Q: The target is a bacterial PadR family transcriptional regulator: MPTTEVELLQGTLDLLILKTLSLGPRHGAAVVRWLEQVTEGALVVEEGSLYPALHRLERKTWVSSEWGVSEHNRRVRFYALTPEGREQLLAQMEEFRRLVRLVTRVIAQSPGTAPR
The starting design is an 80-residue minibinder: SEAARRRRLVRARLEDFLVFAAAVERVLSMTAEEFERRIRENGPDSPAFRESRKLGRRIKRFFRESAANLPEDIAILAAQ

In silico complex, binder last:
Amino acid sequence: MPTTEVELLQGTLDLLILKTLSLGPRHGAAVVRWLEQVTEGALVVEEGSLYPALHRLERKTWVSSEWGVSEHNRRVRFYALTPEGREQLLAQMEEFRRLVRLVTRVIAQSPGTAPR
Amino acid sequence: SEAARRRRLVRARLEDFLVFAAAVERVLSMTAEEFERRIRENGPDSPAFRESRKLGRRIKRFFRESAANLPEDIAILAAQ
């Protein structure tokens, strides 16, 4: 069985990939670069984690892919969000936000702490 | 007491989760226009990027040291 750390990381990575692709199709290196740039380096995804996640999402039919040609005339794989994937993005955003609300409430209920 | 110290440690780990979660939420809330603007403005050499690397290291440490405990940490703090 995967550990809790592995499941949390995979779920968060999946969510971030789905969000990235909801904004337009991209090849894998662009997904990594996008996440690092828009978060100003706070979220860095290693390519060794990215491609297994993309393949997993493709097997679930949440992402599709096709061969194309980059601006450098190299054959690259472009990934795109499917309609089912868009539904999953919304569902996983809700699940993530629910977890955040739970943690926030738990911290606020502890003695000696005022939430901000 | 030892129980109080345990609760303070658990709270600190949950607060670190919320720091990570805020970074994720910024991404989830971006529009396509804001996404493209940030890509144009942020590069690895920008002052904003260098400043954010401290946050990135904190988030990576959270995953290395604390993330596996998240369900139990929630349960521990909620039990009071």
How does it sit on the target?

A: Every structure and outcome here is computed, not measured. The binder's first helix lies along a hydrophobic stretch that includes target F96, V103 and I107. Its second helix meets target W34 and V38. Its third runs past the target's E40 to L43 loop and on to L9 and V106. Each trial is compared with the parent, the best design so far.

Q: Binder F20 rests on target T12 and L43, and binder F35 on target L23, W34 and V38. If the parent acquires F20G and F35Q, which way does binding move?

A: Probably nowhere; the prediction is flat, so the parent stays. G20 has no steady contact, while Q35 keeps target L23 and W34 and hydrogen-bonds to R26. New contacts there and along the third helix may offset the lost rings.

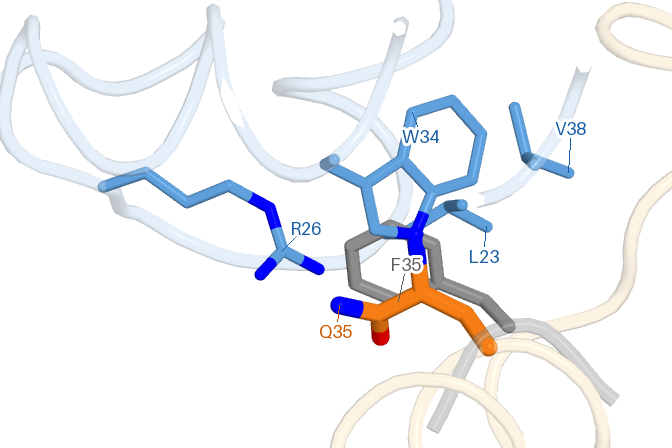
F35Q near target L23, R26, W34 and V38, with the old side chain gray, the new one orange and target residues blue. Dashes in these pictures mark polar contacts in a single prediction; the text counts only contacts that most of the models share.

Q: Binder L28 sits against target L15, K19, M93 and F96. What does L28M do to affinity?

A: It leaves predicted affinity alone and is not kept. Methionine retains the backbone hydrogen bond to target K19 and touches L15, M93, F96 and R97, so it seems an equivalent hydrophobic filler.

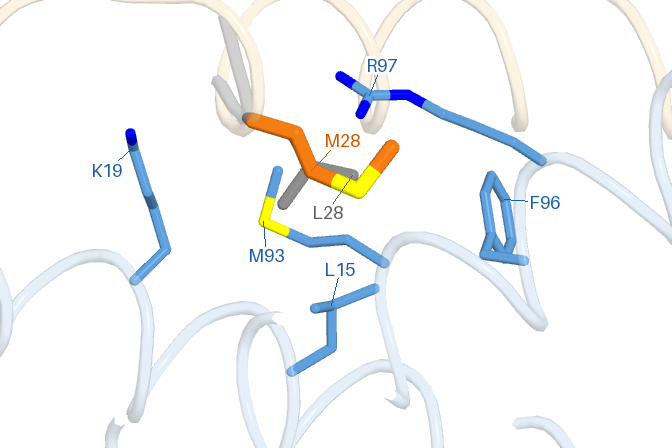
L28M among target L15, K19, M93, F96 and R97.

Q: Binder S52 touches target E40 and hydrogen-bonds to its side chain and backbone. Say we introduce S52G: gain, loss or no real change?

A: A predicted gain, and this becomes the parent. G52 only grazes target E40, G41 and A42, while binder N42 picks up a hydrogen bond to E40. Removing the side chain may let this loop settle more comfortably against the binder.

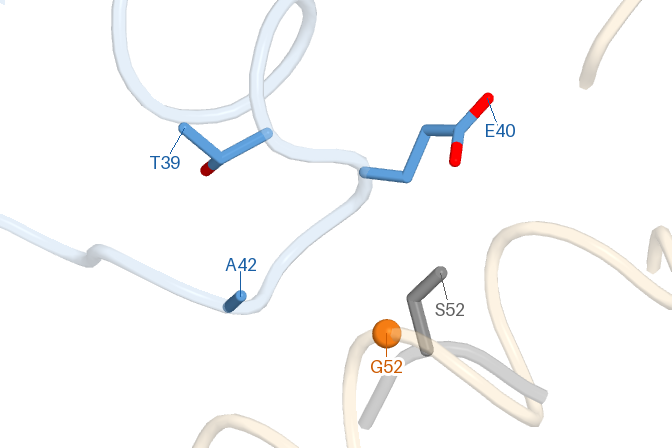
S52G beside target T39, E40 and A42.

Q: Binder L18 contacts target V103 and I107, and binder I39 contacts target Q37. Should L18P with I39V be avoided?

A: Not necessarily; the pair is predicted to be neutral, though it is not kept. V39 still reaches target Q37, but P18 has no steady partner. Proline usually strains a helix; new packing by binder F20 and A21 may compensate.

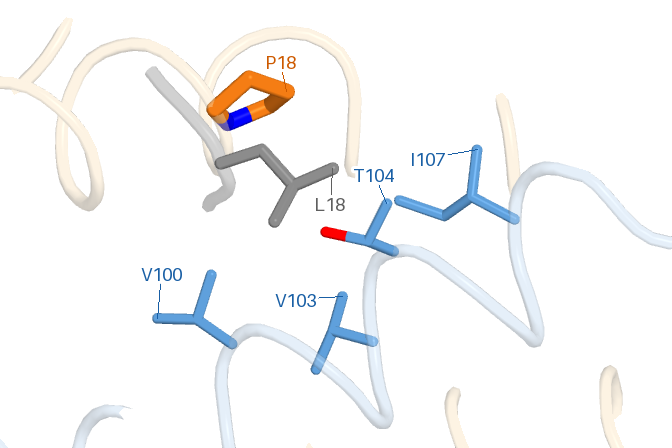
L18P facing target V100, V103, T104 and I107.

Q: Binder I74 lies on target M1, L102 and V103, with binder I39 still on target Q37. Where would binding go with I39V and I74M?

A: Most likely it stays flat, by the prediction, and the parent stands. Both positions keep their partners, and M74 adds target V106. Isoleucine apparently covers this hydrophobic patch well enough already.

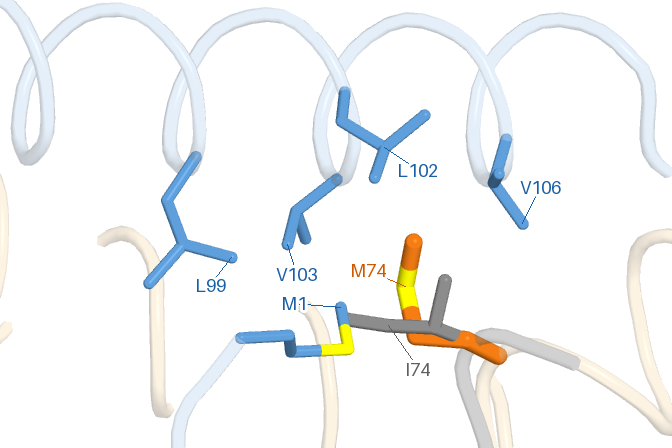
I74M among target M1, L102, V103 and V106.

Q: Binder E15 just brushes target I107, while binder L18 covers target V103 and I107. What do E15S and L18Y do to affinity?

A: Predicted affinity holds level, and neither is carried forward. S15 makes no lasting contact. Y18 keeps leucine's partners and hydrogen-bonds to target T104, but those bonds may merely replace ones to water.

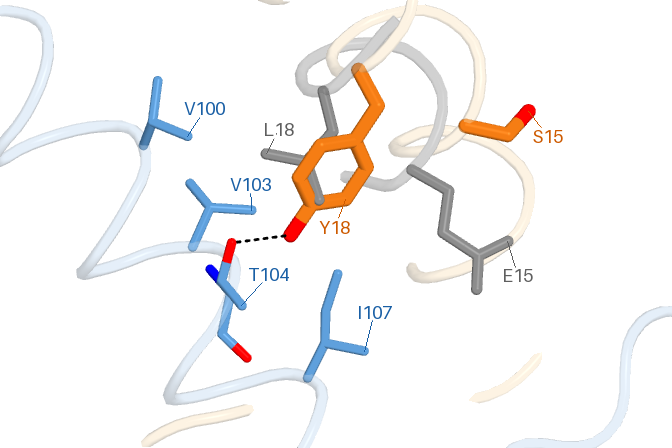
L18Y and E15S near target V103, T104 and I107.

Q: Binder V27 leans on target L16 and W34, and binder A68 hardly reaches target E5. Suppose we build in V27E and A68K: gain, loss or neither?

A: No real change is predicted, so the parent remains. E27 keeps target L16 but loses W34, and binder R38 loses its salt bridge to target E40. K68 forms no salt bridge with target E5. The contacts don't explain why these losses are tolerated.

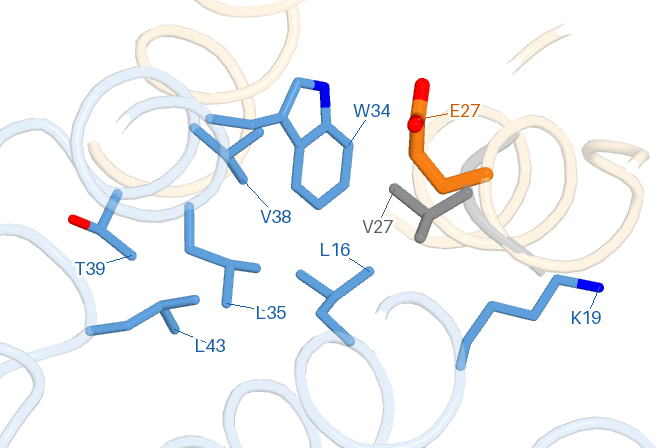
V27E near target L16, K19, W34 and V38.

Q: Binder E25 forms a salt bridge with target R97, and binder A78 grazes target V106. Are E25K and A78P mutations to avoid?

A: Not necessarily; they are computed to be neutral together and are left behind. K25 loses the bridge, as expected of a charge reversal, and P78 only brushes target Q109. The bridge may be worth little, as is common where water competes for the charges.

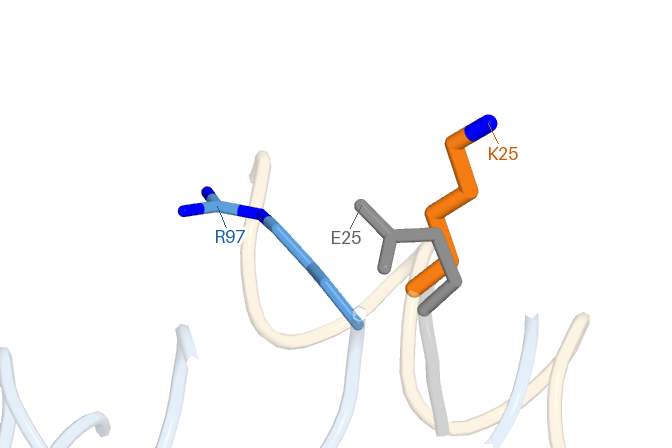
E25K opposite target R97.

Q: Binder R11 touches target I107 and hydrogen-bonds to its backbone, while binder R26 pairs with the charge of target E40. If the parent takes on R11N and R26H, which way does binding move?

A: It is expected to stay put, and so does the parent. N11 hydrogen-bonds to target S110, and H26 to the backbone of target V38. This looks like an even exchange of polar contacts.

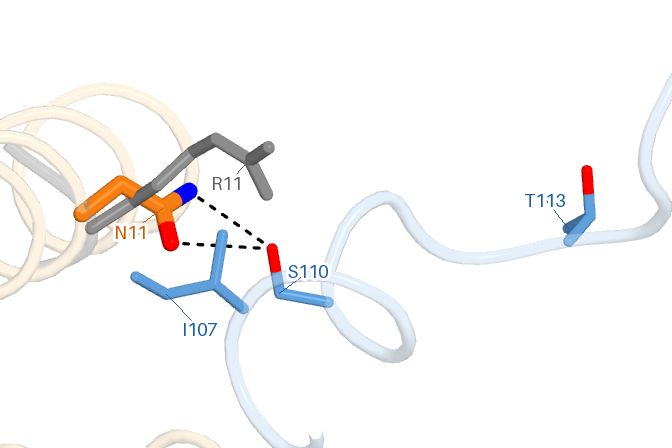
R11N near target I107, S110 and T113.

Q: Binder A21 sits on target F96, and binder I59 on target L43. How do A21W and I59W affect affinity?

A: They reduce predicted affinity and are dropped. W21 reaches target F96 and V100, but W59 leaves L43 and scarcely meets T12. Binder F20 also loses target L43. Bulky rings may disturb the fit there, though neither mutation is isolated.

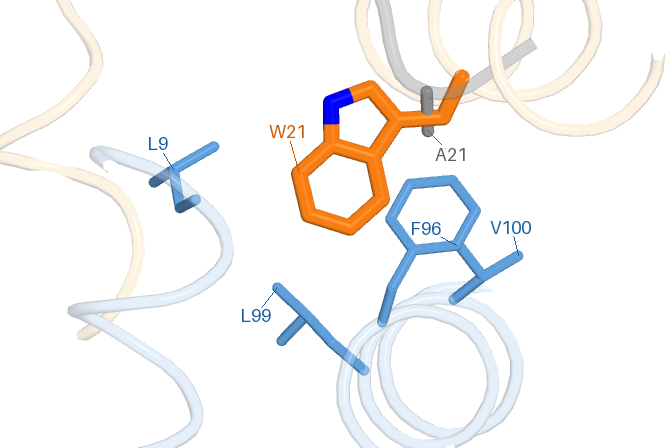
A21W among target L9, F96, L99 and V100.

Q: Back to binder L18, on target V103 and I107. Say we make L18F alone: gain, loss or no real change?

A: No real change in predicted binding, so leucine stays. Phenylalanine touches the same residues. With proline and tyrosine also tolerated in their pairings, this position seems undemanding.

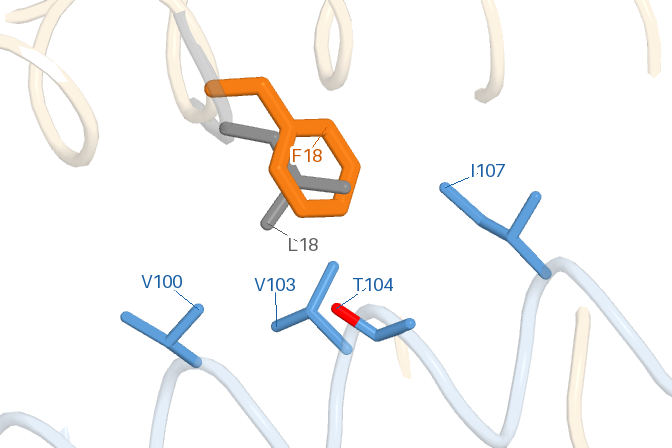
L18F facing target V100, V103, T104 and I107.

Q: Binder F49 lies over target Q37, E40 and G41, and binder F63 over target L8 and L9. Should F49Y with F63L be avoided?

A: No, the pair boosts predicted binding, and both enter the parent. Y49 keeps target E40 and G41, L63 keeps target L9, and binder A68 now rests on target E5. The smaller leucine may let the third helix seat better, but this trial alone cannot assign credit.

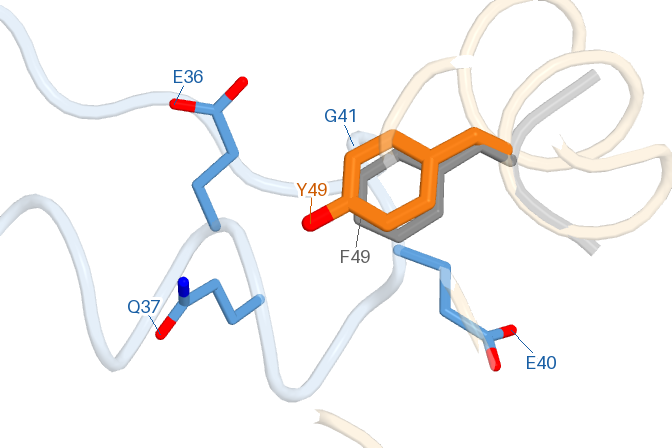
F49Y beside target E36, Q37, E40 and G41.

Q: Binder Y49 now covers target E40 and G41. Which direction would binding take with the reversal, Y49F?

A: Probably neither; the prediction is level, and tyrosine stays. F49 keeps those contacts and regains target Q37. The hydroxyl seems dispensable, which points to F63L as the source of the preceding gain.

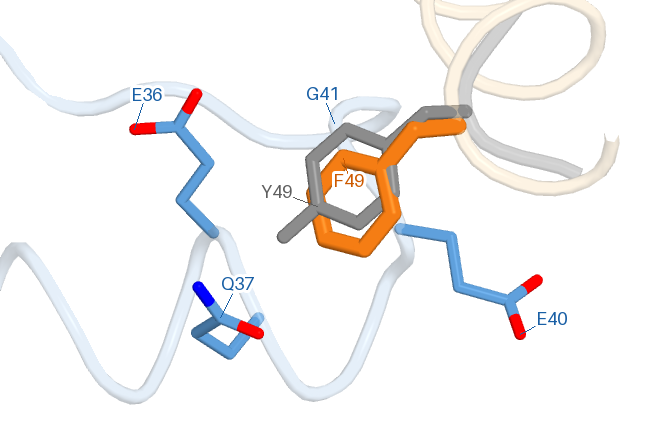
Y49F beside target E36, Q37, E40 and G41.

Q: Binder G56 makes only glancing contact with target G41 and A42. What does G56S do to affinity?

A: It leaves modelled affinity about the same and is not adopted. Serine settles against target A42, so there appears to be room for a small side chain but little reward.

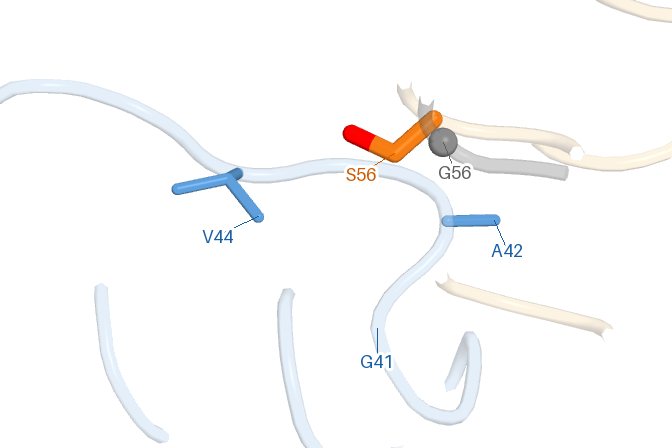
G56S near target G41, A42 and V44.

Q: Binder R64 skims target E5. Say we engineer in R64Q: gain, loss or neither?

A: Neither, by the prediction, so arginine remains. Q64 has no stable target contact. The opposite charges were probably too loosely engaged to matter.

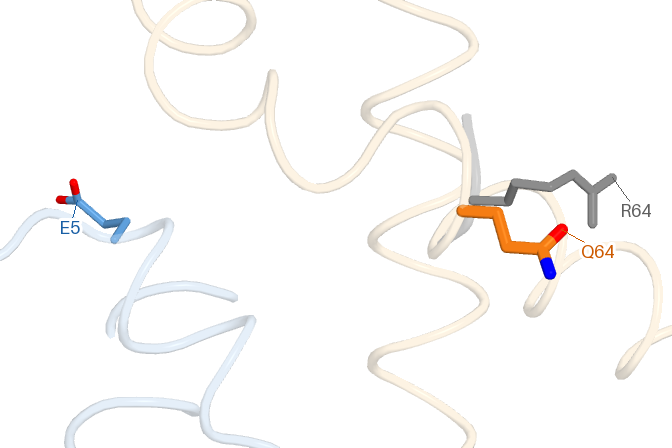
R64Q opposite target E5.

Q: Binder Y49 rests on target E40 and G41, and binder I59 on target L43. Should we steer clear of Y49Q with I59Y?

A: Yes, predicted binding drops, and the parent is unchanged. Q49 keeps only target E40, Y59 has no steady contact, and binder N42 loses its hydrogen bond to target E40. Either mutation could be responsible, but a large ring at 59 again coincides with losing target L43, suggesting a poor fit.

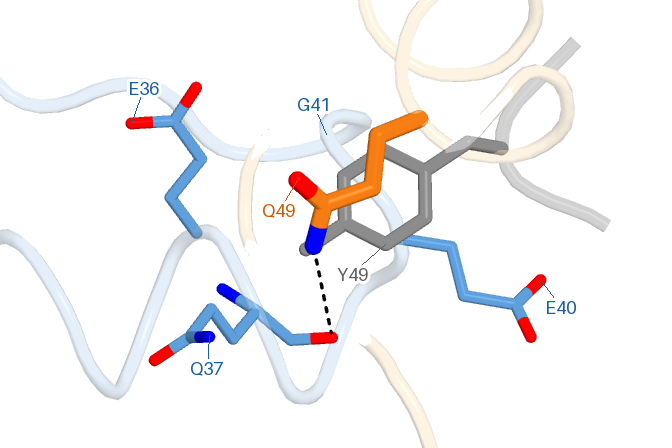
Y49Q beside target E36, Q37, E40 and G41.

Q: Binder A23 touches target L43, and binder F35 lies against target W34 and V38. If the parent acquires A23V and F35A, which way does binding move?

A: Upward, by the prediction, and both are kept. V23 reaches target T39 as well as L43, A35 retains only target W34, and binder R38 gains a hydrogen bond to the backbone of target V38. Valine may fill a gap, or losing the ring may let the second helix settle; their effects are not separated.

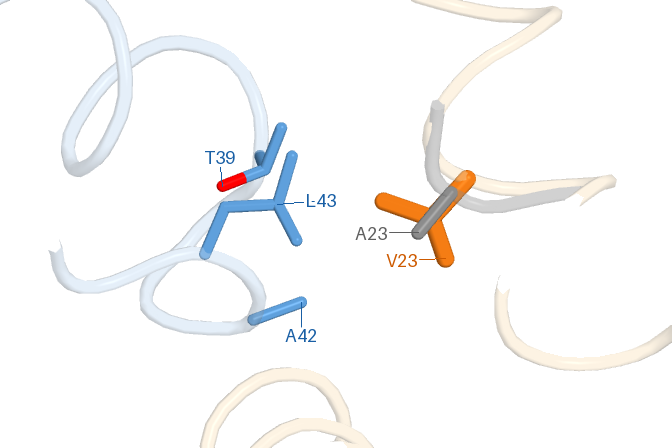
A23V beside target T39, A42 and L43.

Q: Which design comes out best overall?

A: The one carrying A23V, F35A, F49Y, S52G and F63L, which is predicted to bind far better than the start, with a confidently modelled interface: SEAARRRRLVRARLEDFLVFAAVVERVLSMTAEEAERRIRENGPDSPAYREGRKLGRRIKRFLRESAANLPEDIAILAAQ

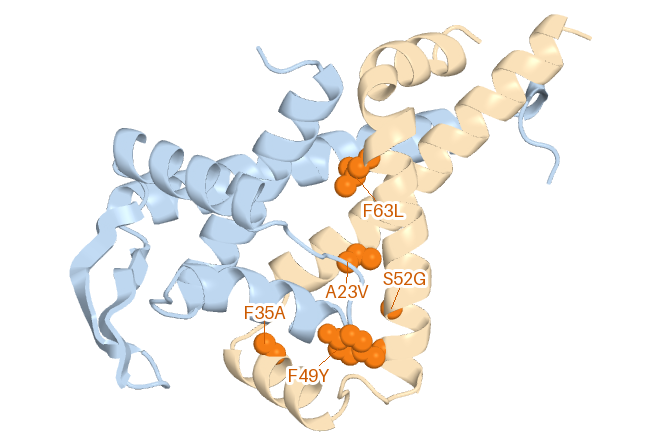
The final complex, with the target pale blue, the binder pale orange and side chains that differ from the start as orange spheres.

Q: What does this target want from a binder?

A: The predictions favor broad hydrophobic contact. Binder L14, F17, A21, V24, I74 and L77 cover the target helix from F96 to I107, while binder V27 and L28 meet target L16 and L15. Larger or longer side chains at binder 18 and 74 bring no evident benefit.

Around the target's E40 to L43 loop, fit seems to matter most. The predictions favor glycine at binder 52, isoleucine at 59, either phenylalanine or tyrosine at 49, and valine at 23 together with alanine at 35. Binder R38 and N42 supply polar partners for target E40. Farther along, leucine appears preferable to phenylalanine at binder 63, against target L9.

The changes tried at the binder's charged positions 11, 15, 25, 26 and 64 make little predicted difference. The main thing to avoid is probably a large aromatic at 59, although it appears only alongside A21W or Y49Q, which remain suspect too.